# Side-chain replacements in a nanobody modelled against 8-oxo-dGTP diphosphatase

The starting design was a 115-residue nanobody (VHH), modelled against 8-oxo-dGTP diphosphatase from Actinomycetes. All structures and binding outcomes here come from prediction, not measurement. Residues are numbered sequentially along each chain, without an antibody numbering scheme.

Target sequence: MEIEVVGAVIVRDGLVLCAQRGPGGEDGGRWEFPGGKVEPGESPRSALAREIQEELGCGVEVGAAVTTTRHQAARVIVLTTYWCRLTSGAPLPEEHAAIRWLPADQLDELDWAPADLPAVALVAAQAARISAGMRPLGEIS

Starting design: QVQLQESGGGLVQAGGSLRLSCAVSGITIIDFWMYWYRQAPGKQRELVAIISPRGRPHYADSAKGRFTISRDNTKNTVYLQMDNLKPEDTAVYYCNALNADGRYWGQGTQVTVSS

The nanobody sat on a mostly helical surface. Its Trp33, Tyr35, Leu47, Ile50, His58 and Leu98 covered a nonpolar patch formed by target Leu117, Pro118, Ala121, Leu122, Ala124 and Ala125. In CDR2, Ser52, Arg54 and Arg56 engaged the target's acidic Asp108 and Glu109. At the margin, framework Asp61 formed a salt bridge with target Arg30.

Each round modified the working design, meaning the best one so far.

## Round 1: Arg56→Asn and Asn99→Met

Our calculations indicated that Arg56→Asn with Asn99→Met disfavored complex formation. Arg56 in CDR2 had lain against target Asp108 and paired with Glu109, while Asn99 in CDR3 only grazed target Ala125. The variant could not be placed reliably. Losing the salt bridge may have mattered, but the replacements were not separated.

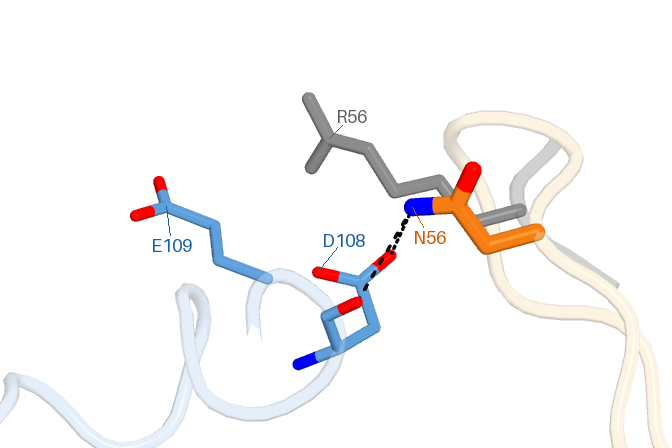
Arg56→Asn beside target Asp108 and Glu109, with the old side chain gray, the new one orange and target residues blue. Here and below, any dashes link polar atoms that lie close in one sampled model; the text goes by what most predictions agree on, which may be fewer bonds.

## Round 2: Trp33→Lys

With Trp33→Lys introduced, the predicted verdict for binding was impairment. This CDR1 tryptophan had rested against target Asp108, Ala121 and Ala124, and the variant had no dependable pose. A flexible, charged chain was probably a poor substitute for a broad ring over small alanines.

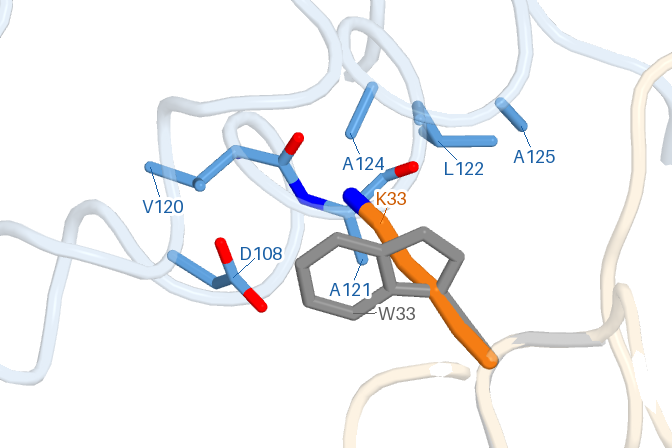
Trp33→Lys laid onto the earlier pose, near target Asp108, Ala121 and Ala124.

## Round 3: Asn99→Ser and Arg103→Glu

For the variant carrying Asn99→Ser and Arg103→Glu, predicted affinity decreased relative to the working design. Both CDR3 residues had been peripheral, Asn99 brushing target Ala125 and Arg103 brushing target Leu122 and Ile140. The variant's placement was uncertain, and those faint contacts did not explain the loss.

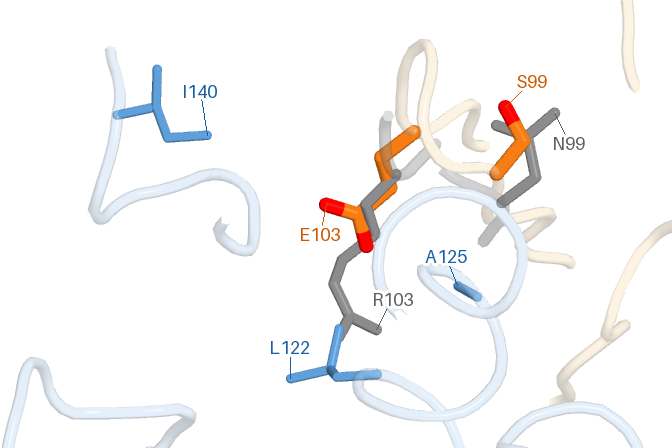
Asn99→Ser and Arg103→Glu with target Leu122, Ala125 and Ile140.

## Round 4: Arg54→Asn

Calculations indicated that Arg54→Asn disfavored the complex. Arg54 in CDR2 had hydrogen-bonded to the backbone of target Asp105 and formed a salt bridge with Glu109. No reliable pose emerged, and the short asparagine may have been unable to span this site.

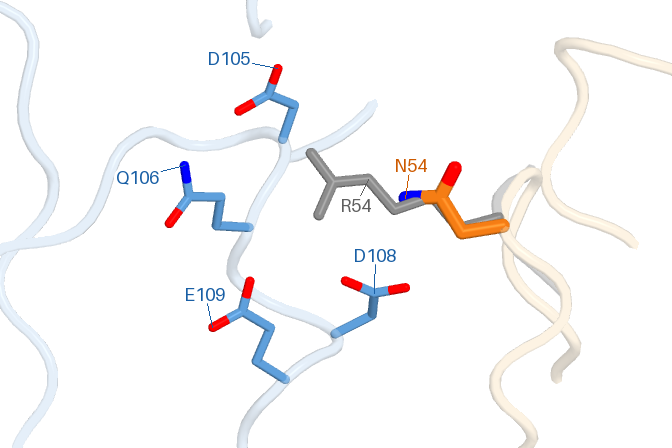
Arg54→Asn with target Asp105, Gln106, Asp108 and Glu109.

## Round 5: Trp33→Phe and Asn99→Leu

When Trp33→Phe and Asn99→Leu were introduced, binding was predicted to be impaired. The variant did not settle convincingly on the target. Phenylalanine kept an aromatic ring but offered less surface to target Asp108, Ala121 and Ala124. An effect of the leucine near target Ala125 could not be excluded.

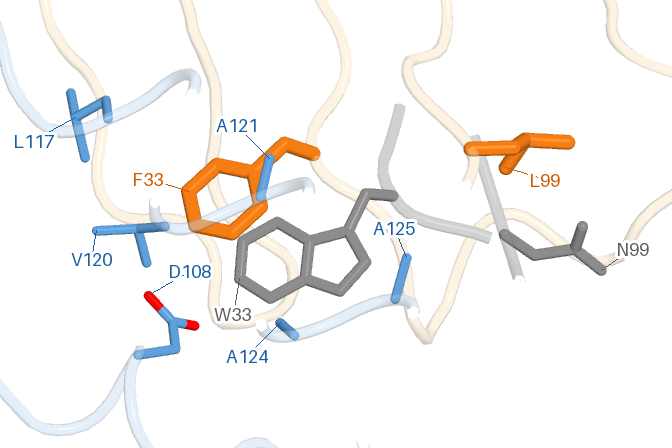
Trp33→Phe and Asn99→Leu with target Asp108, Ala121, Ala124 and Ala125.

## Round 6: Trp33→Leu

The Trp33→Leu variant had lower computed affinity than the working design. It too lacked a trustworthy pose. Together with the lysine and phenylalanine variants, this suggested that the surface around target Ala121 called for tryptophan's size and shape, beyond simple hydrophobicity.

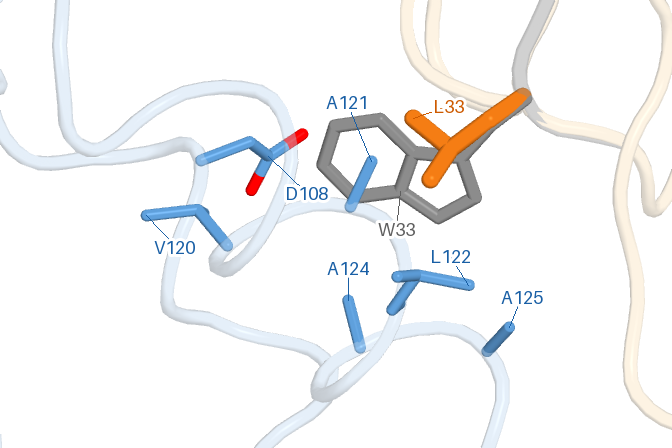
Trp33→Leu laid onto the earlier pose, near target Asp108, Ala121 and Ala124.

## Round 7: Tyr59→Trp and Gly102→His

Our calculations indicated that Tyr59→Trp with Gly102→His strongly favored complex formation. In CDR2, Tyr59 had skimmed target Leu117, and Trp59 also skimmed Pro114. In CDR3, His102 lightly touched target Ile140, where glycine had made no lasting contact.

Elsewhere, binder His58 and Arg103 gained hydrogen bonds to the backbones of target Leu110 and Ile140, respectively, and the binder's Ala100 backbone bonded to target Gln126. Framework Gln44 left target Arg70. The benefit may therefore have come indirectly, through loop positioning. Both replacements were carried forward.

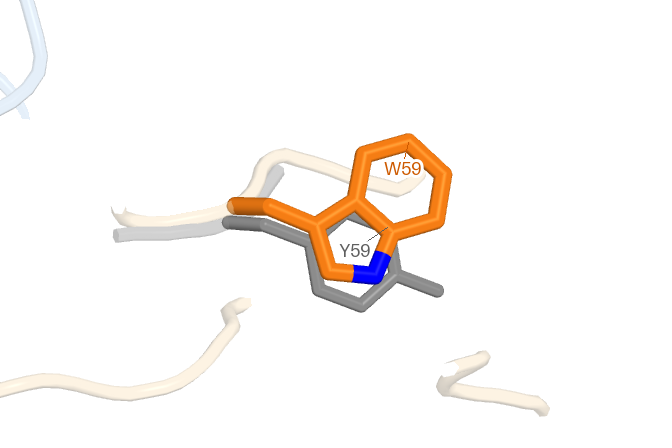
Tyr59→Trp, with no target residue close enough to be drawn.

## Round 8: Ala100→Trp

With Ala100→Trp, the predicted verdict was severe impairment. The backbone of this CDR3 alanine had bonded to target Gln126, and the variant could not be positioned with confidence. The bulky ring probably did not fit where the loop approached the helix so closely.

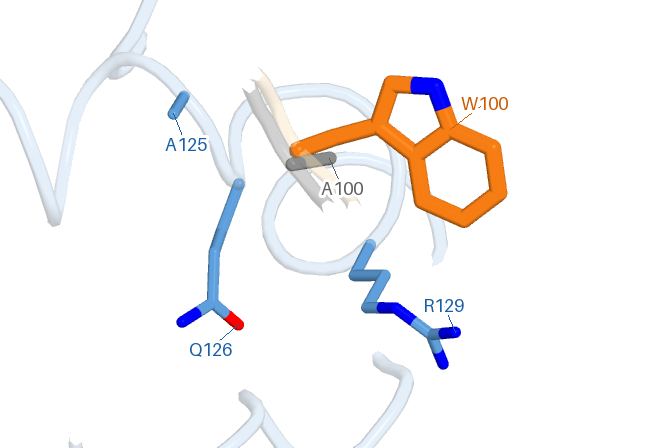
Ala100→Trp with target Ala125, Gln126 and Arg129.

## Round 9: Leu98→His

For Leu98→His, modelled affinity fell below that of the working design. In CDR3, histidine retained leucine's contacts with target Ala121 and Leu122 but lost Ile140. A polar ring likely suited these nonpolar neighbors less well, even though binder Asp61 no longer lay near the similarly charged target Glu26.

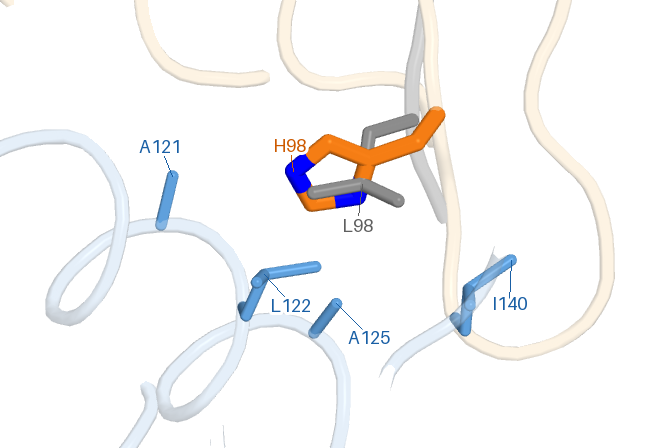
Leu98→His with target Ala121, Leu122, Ala125 and Ile140.

## Round 10: Ser52→Gly and Arg54→Leu

Calculations indicated that Ser52→Gly with Arg54→Leu strongly disfavored the complex. Ser52 had hydrogen-bonded to target Asp108, and Arg54 had paired with Asp108 and Glu109 while bonding to the Asp105 backbone. No credible pose remained. Neither new residue offered a polar side chain to these acids, a plausible shared cause.

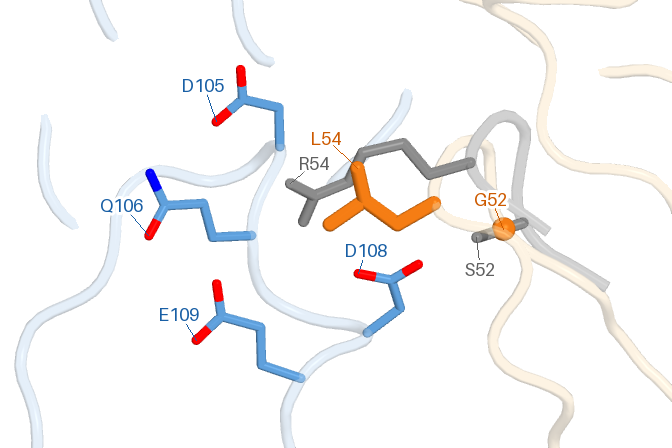
Ser52→Gly and Arg54→Leu with target Asp105, Gln106, Asp108 and Glu109.

## Round 11: Ile50→Val

When Ile50→Val was introduced, a large impairment of binding was predicted. Ile50 in CDR2 had pressed against target Leu117, and the variant's pose was unreliable. Valine is only one carbon smaller, so this contact appeared to depend on a close fit.

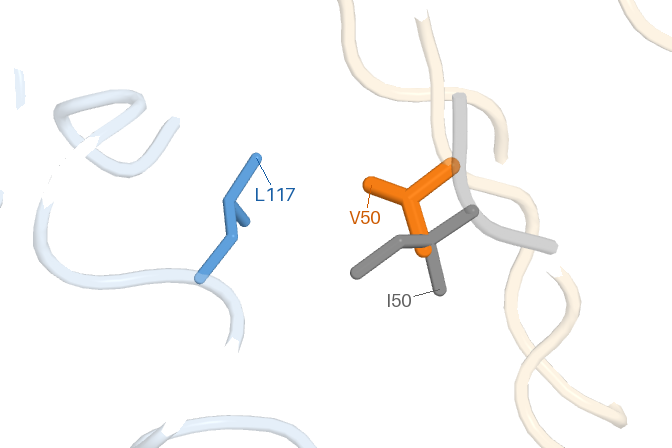
Ile50→Val beside target Leu117.

## Round 12: His58→Phe

The His58→Phe variant showed increased predicted affinity over the working design. Phenylalanine gave up histidine's hydrogen bonds to the backbones of target Asp108 and Leu110, but stayed against Asp108 and Leu117. Binder Arg56 now bonded to the Asp108 backbone, while binder Leu98 and Gln44 regained target Ala125 and Arg70, respectively. A nonpolar ring beside Leu117 was apparently worth more than the lost bonds. Phe58 was carried forward.

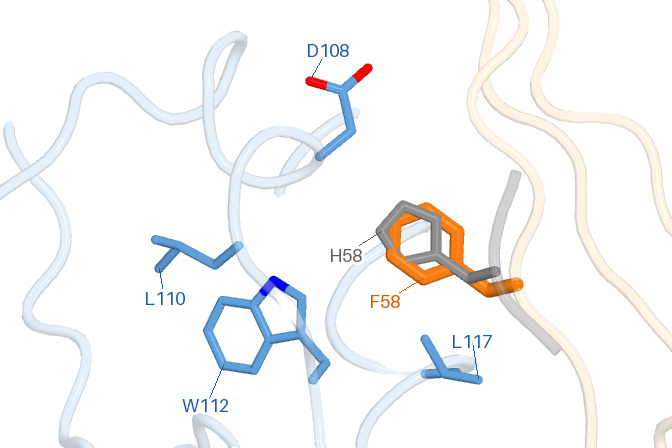
His58→Phe with target Asp108, Leu110, Trp112 and Leu117.

## Round 13: Tyr35→Phe and Arg56→Lys

Our calculations indicated that Tyr35→Phe with Arg56→Lys strongly favored complex formation. In CDR1, Tyr35 had by now only grazed target Pro118, Ala121 and Leu122, whereas Phe35 sat firmly on Ala121. Lys56 lost arginine's bond to the target Asp108 backbone but formed a salt bridge with Glu109. Removing a hydroxyl from a nonpolar site and restoring a charge pair could each have helped. Both were kept.

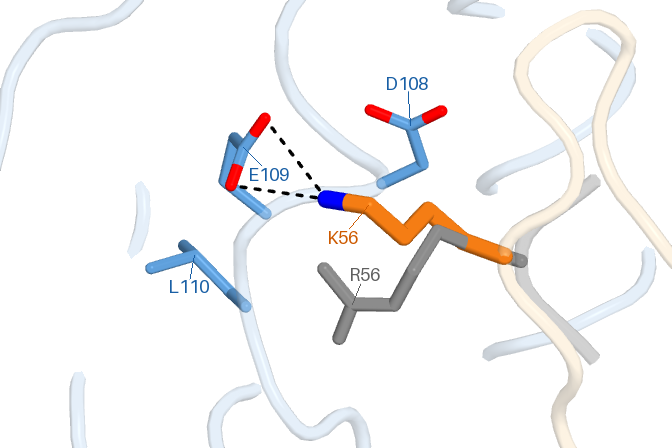
Arg56→Lys with target Asp108, Glu109 and Leu110.

## Round 14: Arg54→Lys and Asp101→Phe

With Arg54→Lys and Asp101→Phe, the predicted verdict was impairment. Lys54 still paired with target Asp108 and bonded to the Asp105 backbone, but lost Glu109. In CDR3, Phe101 traded a salt bridge with target Arg129 for contact with Leu137.

The binder also lost the links from Lys56 to target Glu109 and from Ala100 to target Gln126. Added contacts with target Ile140 and Ser141 apparently did not compensate.

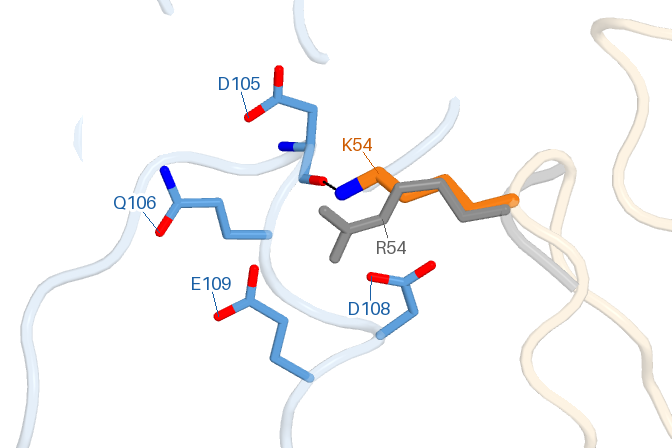
Arg54→Lys with target Asp105, Gln106, Asp108 and Glu109.

## Round 15: Ile50→Pro

For Ile50→Pro, computed affinity dropped sharply relative to the working design. Proline still touched target Leu117, while binder Lys56 exchanged its salt bridge with target Glu109 for a bond to the Asp108 backbone. Proline's different shape and constrained backbone may have disturbed how CDR2 fitted.

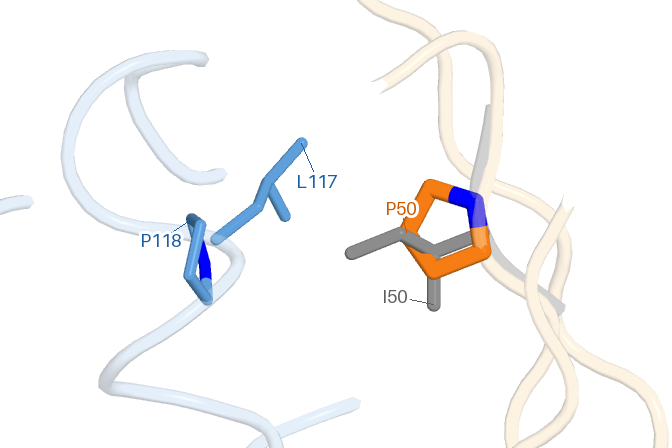
Ile50→Pro with target Leu117 and Pro118.

## Round 16: Phe35→Tyr and Arg54→Ser

Calculations indicated that Phe35→Tyr with Arg54→Ser strongly disfavored the complex. The restored tyrosine again made only glancing contact around target Ala121. Ser54 hydrogen-bonded to target Asp108 in place of arginine's salt bridges, and binder Lys56 lost its pairing with target Glu109. The result was consistent with a preference for Phe35 but did not isolate it.

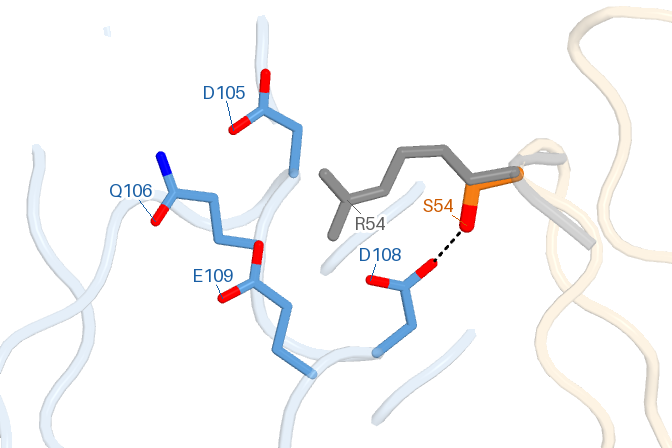
Arg54→Ser with target Asp105, Gln106, Asp108 and Glu109.

## Round 17: Ile50→Phe

When Ile50→Phe was introduced, binding was predicted to be greatly impaired. The ring reached target Ala121 as well as Leu117, but its neighbors rearranged. Binder Trp33 exchanged target Asp108 for Ala125, and binder Leu98 exchanged target Ala121 for Ile140. With valine and proline also disfavored, isoleucine's particular shape seemed to matter more than added contact.

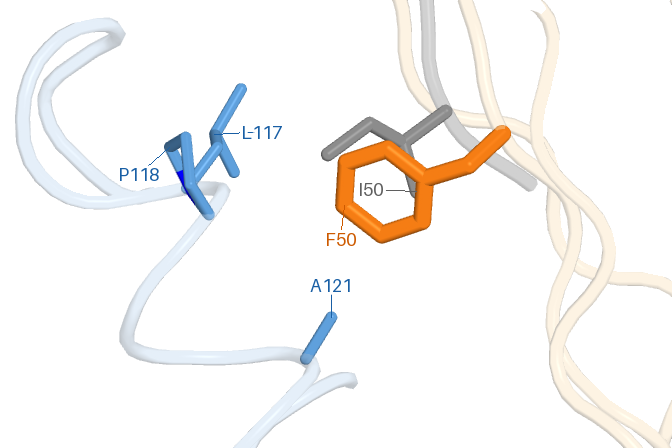
Ile50→Phe with target Leu117, Pro118 and Ala121.

## Round 18: Arg54→His and Trp59→Ile

For Arg54→His with Trp59→Ile, predicted affinity roughly matched that of the working design, which was retained. His54 hydrogen-bonded to target Asp108 without arginine's salt bridges, and binder Lys56 lost its bridge to target Glu109. Ile59 gave up the light contacts with target Pro114 and Leu117. The contacts did not explain this tolerance, but neither Arg54 nor Trp59 appeared indispensable in this combination.

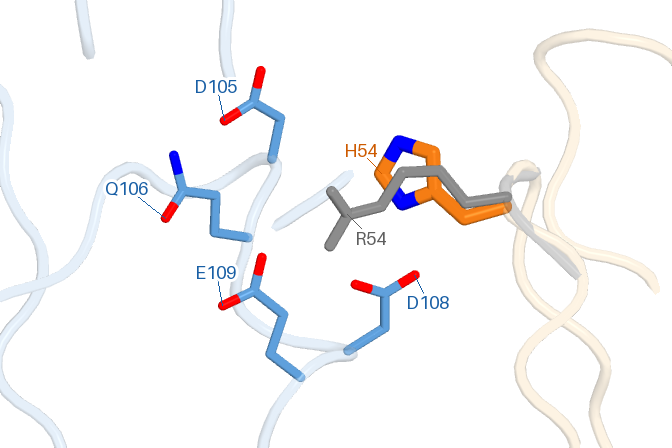
Arg54→His with target Asp105, Gln106, Asp108 and Glu109.

## The final design

The best design came from round 13 and carried Tyr35→Phe, Arg56→Lys, His58→Phe, Tyr59→Trp and Gly102→His. It was predicted to bind far better than the starting design, with a confidently modelled interface.

Final design: QVQLQESGGGLVQAGGSLRLSCAVSGITIIDFWMFWYRQAPGKQRELVAIISPRGKPFWADSAKGRFTISRDNTKNTVYLQMDNLKPEDTAVYYCNALNADHRYWGQGTQVTVSS

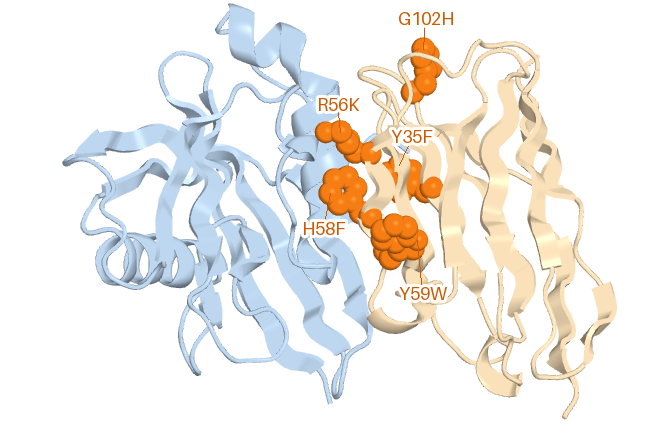
The whole final complex, with the target pale blue, the binder pale orange and side chains that differ from the start as orange spheres.

## What the predictions favor against this target

The predictions favored closely fitted nonpolar side chains over target Leu117 to Ala125: tryptophan at binder position 33, isoleucine at 50, phenylalanine at 58 and leucine at 98, alongside framework Leu47. Phenylalanine at 35 was favored together with lysine at 56.

Target Asp108 and Glu109 were best met by hydrogen-bond donors and positive charge, supplied by binder Ser52, Arg54 and Lys56, although histidine at 54 was tolerated alongside Ile59. In CDR3, a small Ala100 suited the approach to target Gln126, while Asp101 and Arg103 paired with target Arg129 and Glu139, respectively. Binder Trp59 and His102 helped as a pair despite little direct contact.

The predictions argued against shrinking binder Trp33, reshaping Ile50, adding bulk at 100, placing a polar ring at 98, or stripping polar groups from the CDR2 residues that face the target's acidic pair.